# Design review: a minibinder against serine acetyltransferase

The target was a serine acetyltransferase from Eubacteriales, possibly a single domain of it. All structures here were computed, and every gain or loss in binding is a prediction rather than a measurement.

Target sequence: MKIKDMLKAFAMGFNYEKYFSRREKIFDKGTPKLIKNYYKFYLRRVDAKNGADINFCSEGEDCFDGRPTLGHGIKGIVIAGGAKIGRNCYISHQVTIGRSKNQVPVIGDNVYIGPGAKIFGGIKVGNNVRIGANCIVFQDIPDNATVVLEKPRIIIKDSEYQYYAFKTE

Starting design: SSPKENARIVLRILKDEDPEDKDDVMQALMVLLQVAIQSGDEKMIKKVLKVMADVREDDDVDVEEAKEEIEELVEELIENIDKNN

The two are predicted to dock like this:
């Protein structure tokens, strides 16, 4: 156990090892029901504290096939029940993996999901895929793809332009 | 599982999961409340609810004292189960 990791967990309010070890035990048939309830209370509180909602429930199986790498803990991560996420995936903050038309995504192995990406519906994301920041994905993505947004439109102002921040008086 | 078996699981939670703060104490109390309800012990239900209210209002919970109090409640619950049924 590293002191640096303890201090970071204290400061951020998220303990990666505790969260995932307890989450995994919910799906273990050998775990007594009352202990599962104790862990469910913990997970719901930690999710709420982080603006997250990572479903552990409703179909009796974990959405994760192995623990994901997290960029910024679980901050803002929402994952619908029934979604599947393969091995060796990276999930950044503010990612949504959501239900559309009563269907949820299936995500393959070795997938990078950038900050703010939204993945919806009964689609299949292949293996070895990279989904760029703030991408909105609602179609199948083939293996080995990189999903990016269109380039932003850049409007360069002349030397007389000045931005004025909002002021209250 | 029986109310008595479930009461022993509360003791296991206190020992093995090592509650560290007020939120952990409240989680253990919520589980104890479930067991008290399962057993039908109305006096214990009221005692557990009172302890939960006191813990919620206390900004500076002494976790070790709270764990000891929960252990005493569990032991009392087990004893009541043995006497009544």
């Amino acid at each position: 156990m590293k002191i640096k990791d303890m201090l970071k967990a204290f400061a951020m309010g998220f303990n990666y090892e505790k969260y995932f070890s307890r989450r995994e035990k919910i799906f273990d048939k050998g775990t007594p029901k009352l202990i599962k309830n104790y862990y469910k209370f913990y997970l719901r509180r930690v999710d709420a504290k982080n603006g997250a909602d990572i479903n552990f429930c409703s179909e009796g199986e974990d959405c994760f096939d192995g623990r994901p790498t997290l960029g910024h803990g679980i901050k803002g991560i929402v994952i619908a029940g029934g979604a599947k996420i393969g091995r060796n995936c990276y999930i950044s903050h503010q990612v949504t993996i959501g239900r559309s038309k009563n269907q949820v995504p299936v995500i393959g192995d070795n997938v990078y999901i950038g900050p703010g990406a939204k993945i919806f519906g009964g689609i299949k994301v292949g293996n070895n895929v990279r989904i760029g920041a703030n991408c909105i994905v609602f179609q199948d993505i083939p293996d080995n793809a990189t999903v990016v947004l269109e380039k932003p439109r850049i409007i360069i102002k002349d030397s007389e332009y000045q931005y004025y921040a909002f002021k209250t008086e | 599982s029986s109310p008595k078996e479930n009461a022993r699981i509360v003791l296991r939670i206190l020992k093995d999961e090592d509650p560290e703060d007020k939120d952990d104490v409240m989680q253990a109390l919520m589980v104890l409340l479930q067991v008290a309800i399962q057993s039908g012990d109305e006096k214990m239900i009221k005692k557990v609810l009172k302890v939960m209210a006191d813990v919620r209002e206390d900004d500076d919970v002494d976790v070790e004292e709270a764990k000891e109090e929960i252990e005493e409640l569990v032991e009392e619950l087990i004893e009541n189960i043995d006497k009544n049924n």

The 85-residue binder began with helices 1 and 2 against a mostly helical site. On helix 1, Asn6, Ile9, Arg12 and Ile13 covered the target's Pro32, Leu34, Ile35 and Tyr38. In the following loop, Glu17 and Glu20 formed salt bridges with target Arg22 and Lys18, respectively. Helix 2 ran past target Leu34, Asn37, Tyr38, Phe41, Tyr42 and Arg45. Each design was compared with the baseline, the best one up to that point.

## The patch around target Leu34 and Ile35

With tryptophan in place of Ile9 and asparagine in place of Gln34, predicted affinity decreased sharply. Ile9 had nestled against target Pro32, Leu34 and Ile35, and Gln34 had hydrogen-bonded to target Asn37. The variant could not be placed reliably. The bulky indole may have crowded the patch, or the shorter amide may have fallen out of reach.

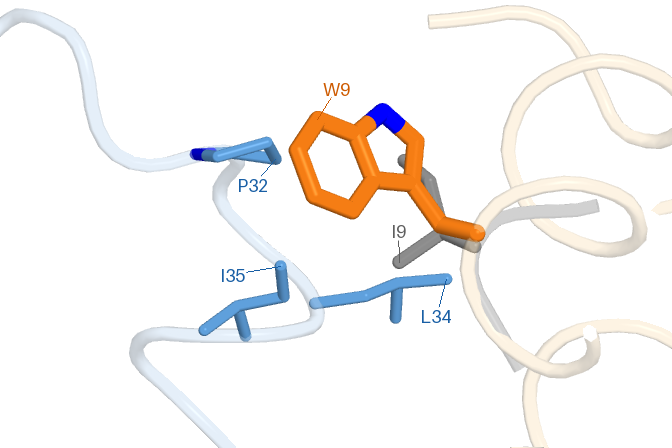
Tryptophan in place of Ile9, overlaid on the earlier pose, with the old side chain in gray, the new in orange and target Pro32, Leu34 and Ile35 in blue. In every panel, a dashed line is a polar contact in that particular model; a bond that most other predictions lack is treated as absent in the text.

A design with phenylalanine in place of Asn6 and proline in place of Ala28 was predicted to bind worse. Asn6 had rested on target Leu34, while Ala28 only grazed target Tyr38. No dependable pose emerged. Proline lacks the backbone hydrogen a helix needs, so it may have distorted helix 2.

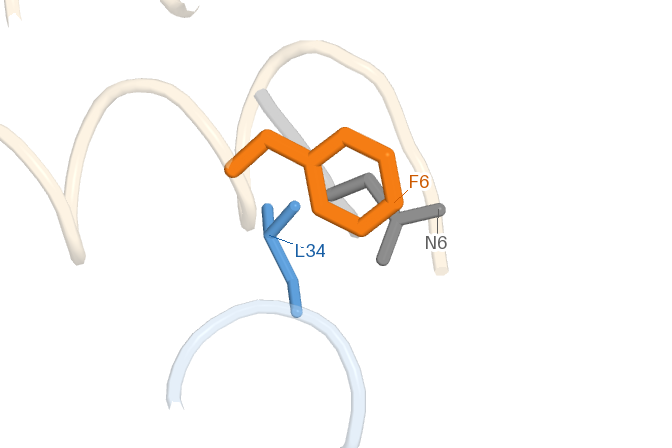
Phenylalanine in place of Asn6, beside target Leu34.

Threonine in place of Ile9, aspartate in place of Glu20 and methionine in place of Ala28 were together predicted to boost binding, and all three entered the baseline. Met28 lay against target Tyr38, plausibly filling space that alanine had left, and Asp20 kept the salt bridge to target Lys18. The pose shifted: Thr9 merely brushed target Pro32, and the binder's Val10 took over the Pro32, Leu34 and Ile35 patch. No single change could be credited.

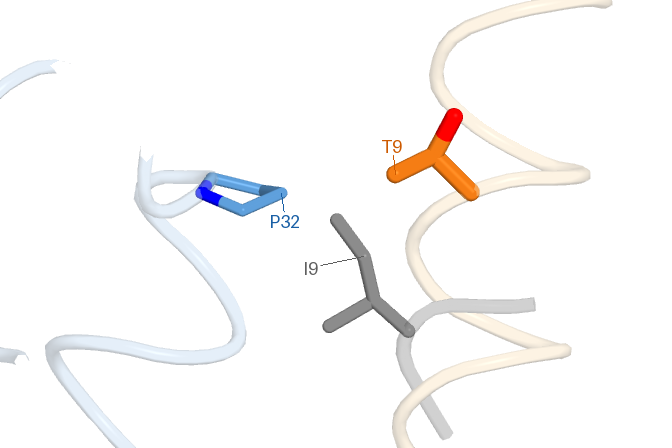
Threonine in place of Ile9 near target Pro32, with the old binder overlaid on the new pose.

## Target Tyr38 and its neighbors

Predicted affinity decreased greatly with valine in place of Ile13, isoleucine in place of Asp24 and glutamate in place of Met28. In the baseline, Ile13 had contacted target Pro32 and Ile35, Asp24 had paired with target Arg45, and Met28 had covered target Tyr38. The new pose was uncertain, but removing a charge beside arginine and adding one against an aromatic ring could both have been costly.

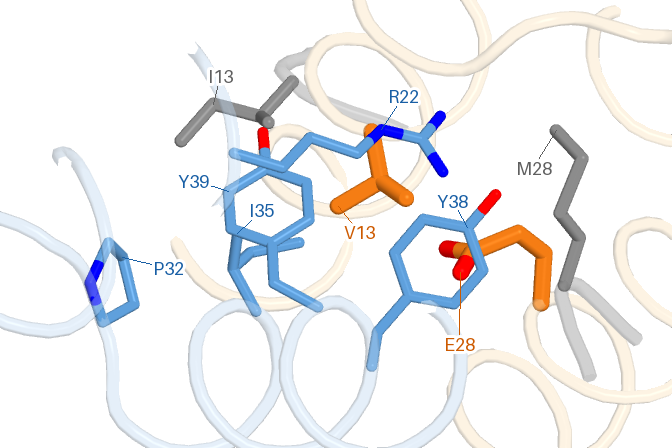
Valine in place of Ile13 and glutamate in place of Met28, overlaid on the earlier pose near target Pro32, Ile35 and Tyr38.

The next design had tyrosine in place of Glu17, glutamine in place of Asp23 and asparagine in place of Gln38, and was predicted to bind far worse. Glu17 had formed a salt bridge with target Arg22 and a hydrogen bond with target Tyr39. Asp23 had lain against target Arg45, and Gln38 hardly reached target Leu34. Without a trustworthy pose, the loss of acids facing arginines was only a possible explanation.

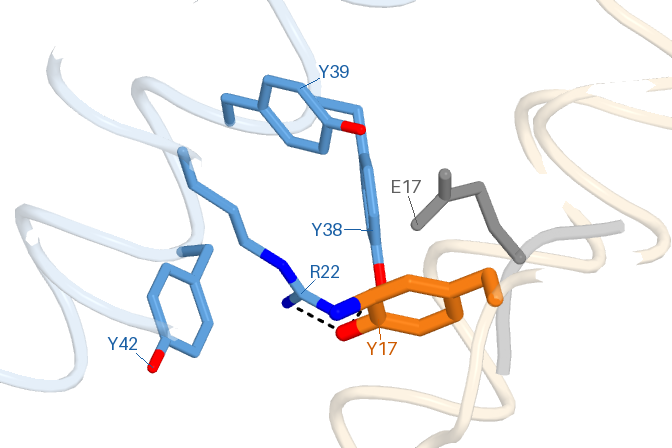
Tyrosine in place of Glu17, with target Arg22, Tyr38, Tyr39 and Tyr42.

With phenylalanine in place of Ile13, aspartate in place of Gln27 and glutamate in place of Ala66, predicted affinity increased greatly, and this became the baseline. Phe13 kept target Ile35 and traded Pro32 for Tyr38, bringing ring against ring. Asp27 preserved glutamine's contacts with target Tyr38 and Phe41 and added a salt bridge to Arg45, while the binder's Asp24 gained one to target Lys18. Position 66, on helix 4, had no lasting target contact before or after, so the two interface changes were the likelier contributors.

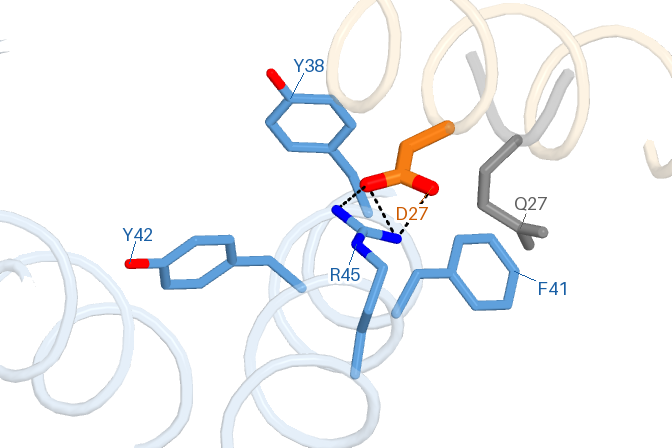
Aspartate in place of Gln27, among target Tyr38, Phe41, Tyr42 and Arg45.

Leucine in place of Pro19, together with alanine in place of Val74, was predicted to boost binding, and both were carried forward. Leu19 just reached target Tyr38, where proline had made no regular contact, and position 74 stayed off the interface. The binder's Phe13 extended to target Tyr39, but Glu17 lost its hold on target Arg22 and Tyr38. These contacts did not clearly explain the gain; removing proline may have let the loop settle differently.

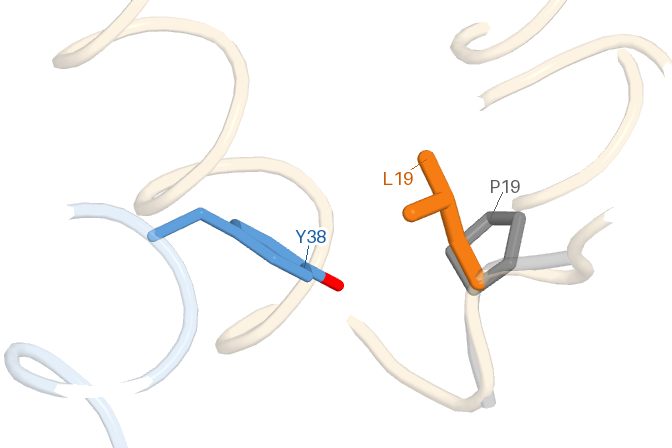
Leucine in place of Pro19, near target Tyr38.

## Target Lys18, Arg22 and Arg45

Histidine in place of Asp20, asparagine in place of Asp23 and methionine in place of Val31 were predicted to diminish binding severely. His20 offered target Lys18 a hydrogen bond instead of a salt bridge, and Asn23 stayed against target Arg45 without the charge pairing. Met31 added target Ile35 to valine's contacts with Leu34 and Tyr38, and the binder's Glu17 regained target Arg22. These additions apparently could not offset the neutralized acids, though methionine may itself have fitted poorly.

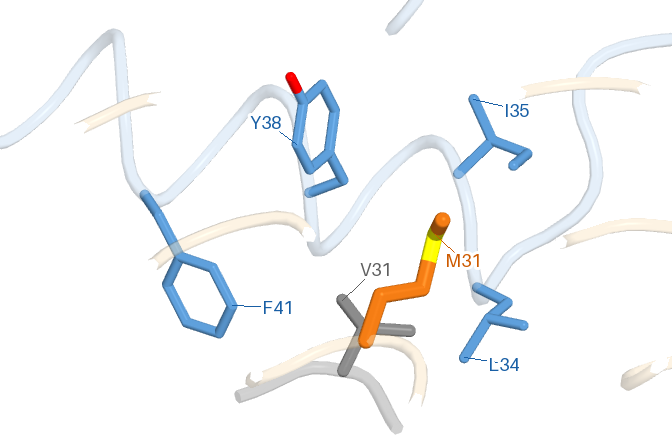
Methionine in place of Val31, with target Leu34, Ile35, Tyr38 and Phe41.

Predicted affinity also decreased with alanine in place of both Asp20 and Asp23. The salt bridges to target Lys18 and Arg45 disappeared, leaving methyl groups that scarcely reached either residue. Since nothing else was changed, this showed the predicted value of the two aspartates as a pair, probably through their charge.

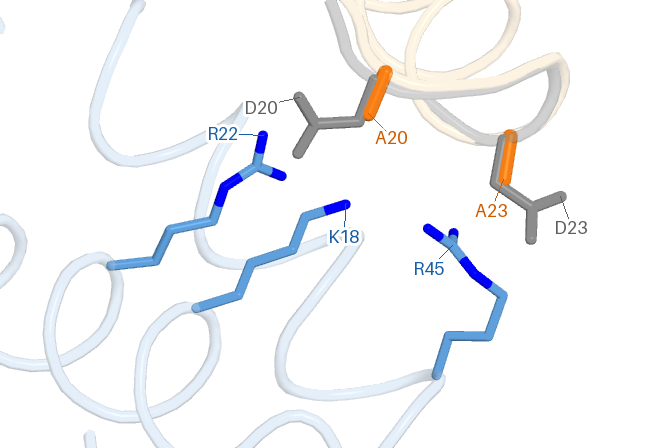
Alanine in place of Asp20 and Asp23, facing target Lys18, Arg22 and Arg45.

A design carrying aspartate in place of Asn6, leucine in place of Phe13 and tryptophan in place of Asp27 was predicted to bind much worse. Asp6 remained on target Leu34, but Leu13 lost target Tyr39. Trp27 spread across target Leu34, Asn37, Tyr38 and Phe41 while giving up the salt bridge to Arg45. The pose moved, and the binder's Asp24 parted from target Lys18 and Arg22, although Glu17 picked up the latter. Broader packing seemed a poor exchange for those charge pairs.

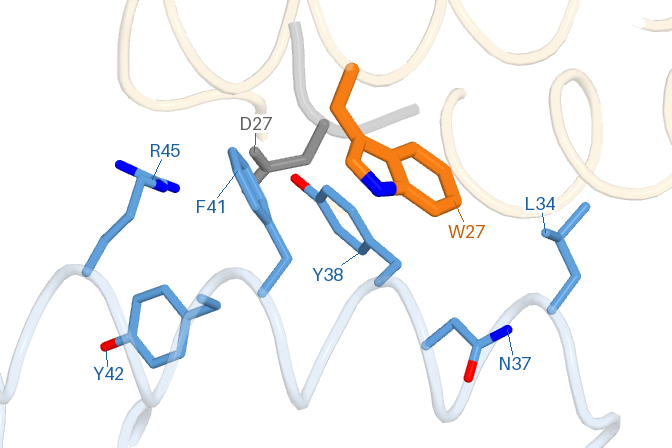
Tryptophan in place of Asp27, with target Leu34, Asn37, Tyr38, Phe41 and Arg45.

Serine in place of Asp24 and threonine in place of Val35 brought a large decrease in predicted affinity. Asp24 had bridged target Lys18 and Arg22, whereas Ser24 only skimmed Lys18 and Tyr38. Thr35, shaped like valine but polar, largely withdrew from target Leu34. Either the lost charge or the lost nonpolar contact could have been responsible.

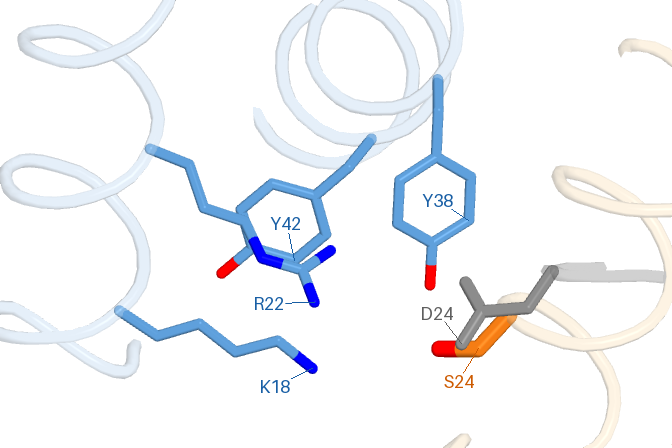
Serine in place of Asp24, near target Lys18, Arg22, Tyr38 and Tyr42.

## Across the aromatic face and its borders

With histidine in place of Phe13 and phenylalanine in place of both Leu19 and Met30, predicted affinity was about unchanged, and the baseline stayed. His13 retained target Ile35, Tyr38 and Tyr39, Phe19 touched Tyr38 as lightly as leucine had, and Phe30 took methionine's spot on target Phe41. The binder's Glu17 recovered its hydrogen bond to target Tyr39. Each new ring seemed able to do its predecessor's job.

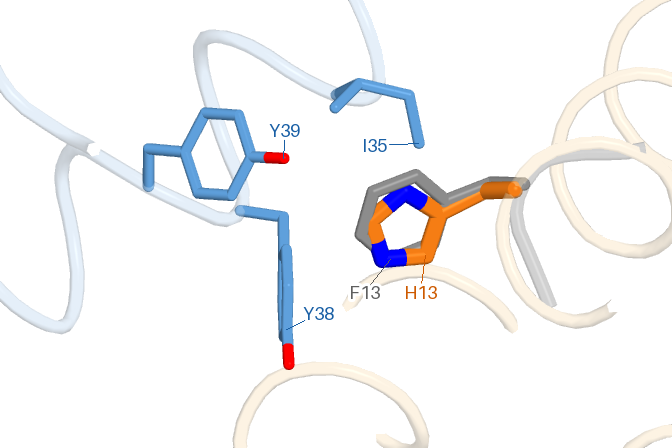
Histidine in place of Phe13, with target Ile35, Tyr38 and Tyr39.

The combination of histidine in place of Asn6, serine in place of Asp23 and alanine in place of Val35 was predicted to diminish binding greatly. Asn6 and Val35 had both leaned on target Leu34, and Asp23 had paired with target Arg45. No convincing complex was found, perhaps because both ends of the interface were disturbed at once.

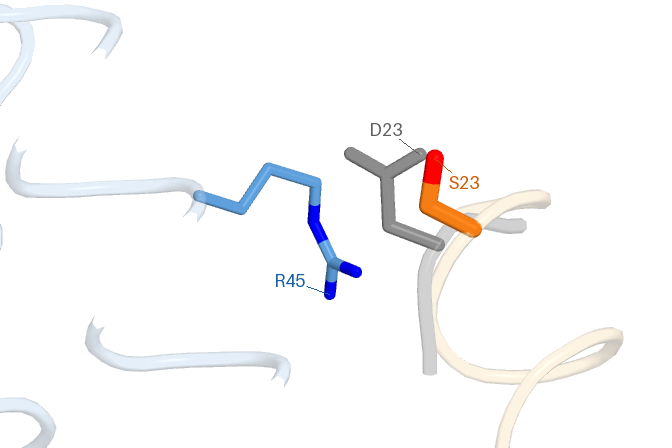
Serine in place of Asp23, near target Arg45.

Predicted affinity decreased steeply with aspartate in place of Val10, alanine in place of Leu19 and tyrosine in place of Asp21. Val10 and Leu19 had made glancing contact with target Leu34 and Tyr38, respectively, and Asp21 had formed a salt bridge with target Lys18. The pose was unresolved, but losing that pair and putting a charge near leucine were plausible costs.

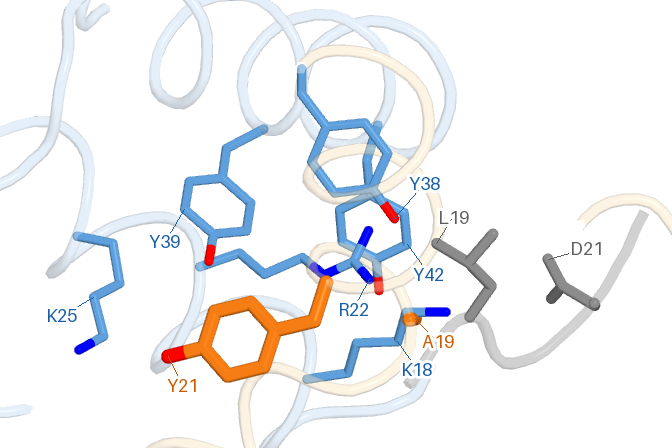
Tyrosine in place of Asp21 and alanine in place of Leu19, overlaid on the earlier pose near target Lys18, Arg22 and Tyr38.

Tyrosine in place of Phe13, isoleucine in place of Leu19 and threonine in place of Asp24 gave a design predicted to bind far worse. It could not be positioned with confidence. Threonine could not reproduce Asp24's salt bridges to target Lys18 and Arg22, a likely cost. The added hydroxyl at 13, near target Ile35, Tyr38 and Tyr39, or the altered branching at 19 may also have mattered.

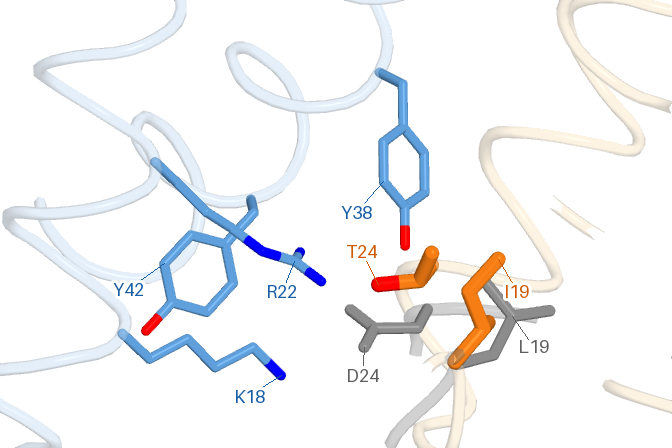
Threonine in place of Asp24 and isoleucine in place of Leu19, overlaid on the earlier pose near target Lys18, Arg22 and Tyr38.

Isoleucine in place of Val10, phenylalanine in place of Leu19 and leucine in place of Met28 left predicted binding essentially level, and were not adopted. Ile10 and Phe19 made fuller contact with target Leu34 and Tyr38, respectively, while Leu28 covered Tyr38 as methionine had. The binder's Gln34 regained its hydrogen bond to target Asn37. The extra contact brought no evident benefit.

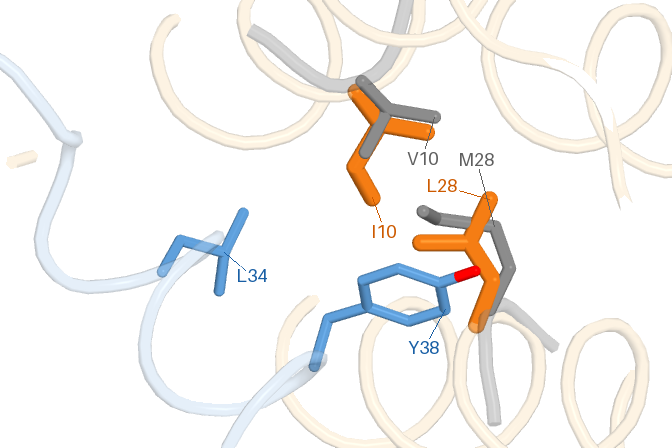
Leucine in place of Met28 and isoleucine in place of Val10, with target Leu34 and Tyr38.

## What the target wants

The best design carried Thr9, Phe13, Leu19, Asp20, Asp27, Met28, Glu66 and Ala74. It had a confidently modelled interface and was predicted to bind far better than the start.

Final design: SSPKENARTVLRFLKDEDLDDKDDVMDMLMVLLQVAIQSGDEKMIKKVLKVMADVREDDDVDVEEEKEEIEELAEELIENIDKNN

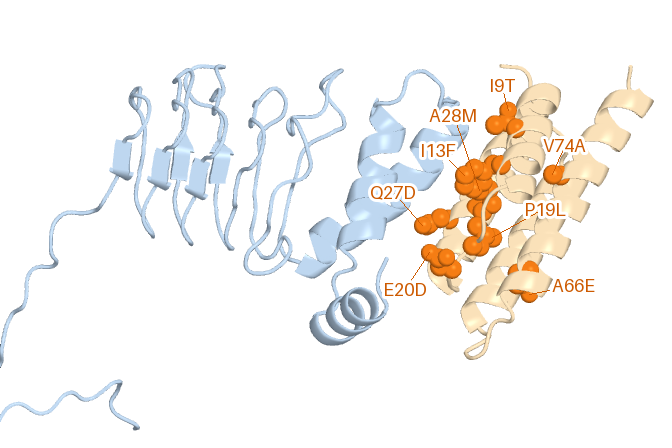
The final complex, with the target in pale blue, the binder in pale orange and side chains differing from the start as orange spheres.

The predictions favored a cluster of binder acids facing the target's positive charges: Asp20 and Asp21 at Lys18, Asp24 between Lys18 and Arg22, and Asp23 and Asp27 at Arg45. Every design that removed one of these acids was predicted to bind worse, although none removed one without another change.

Beside this cluster, they favored a ring at binder position 13 against target Ile35, Tyr38 and Tyr39, with phenylalanine retained and histidine tolerated. Nonpolar side chains suited position 28 on target Tyr38, position 30 on Phe41, and positions 31 and 35, both valine, around Leu34. Asn6 and Thr9 covered the edge at target Leu34, Pro32 and Ile35, and position 19 accepted leucine or phenylalanine.

The main thing to avoid, by these predictions, was trading an interface aspartate for a neutral residue, even one offering more packing. More tentatively, they argued against proline within helix 2, tryptophan at position 9, acids at 10 or 28, and a smaller or polar residue at 35.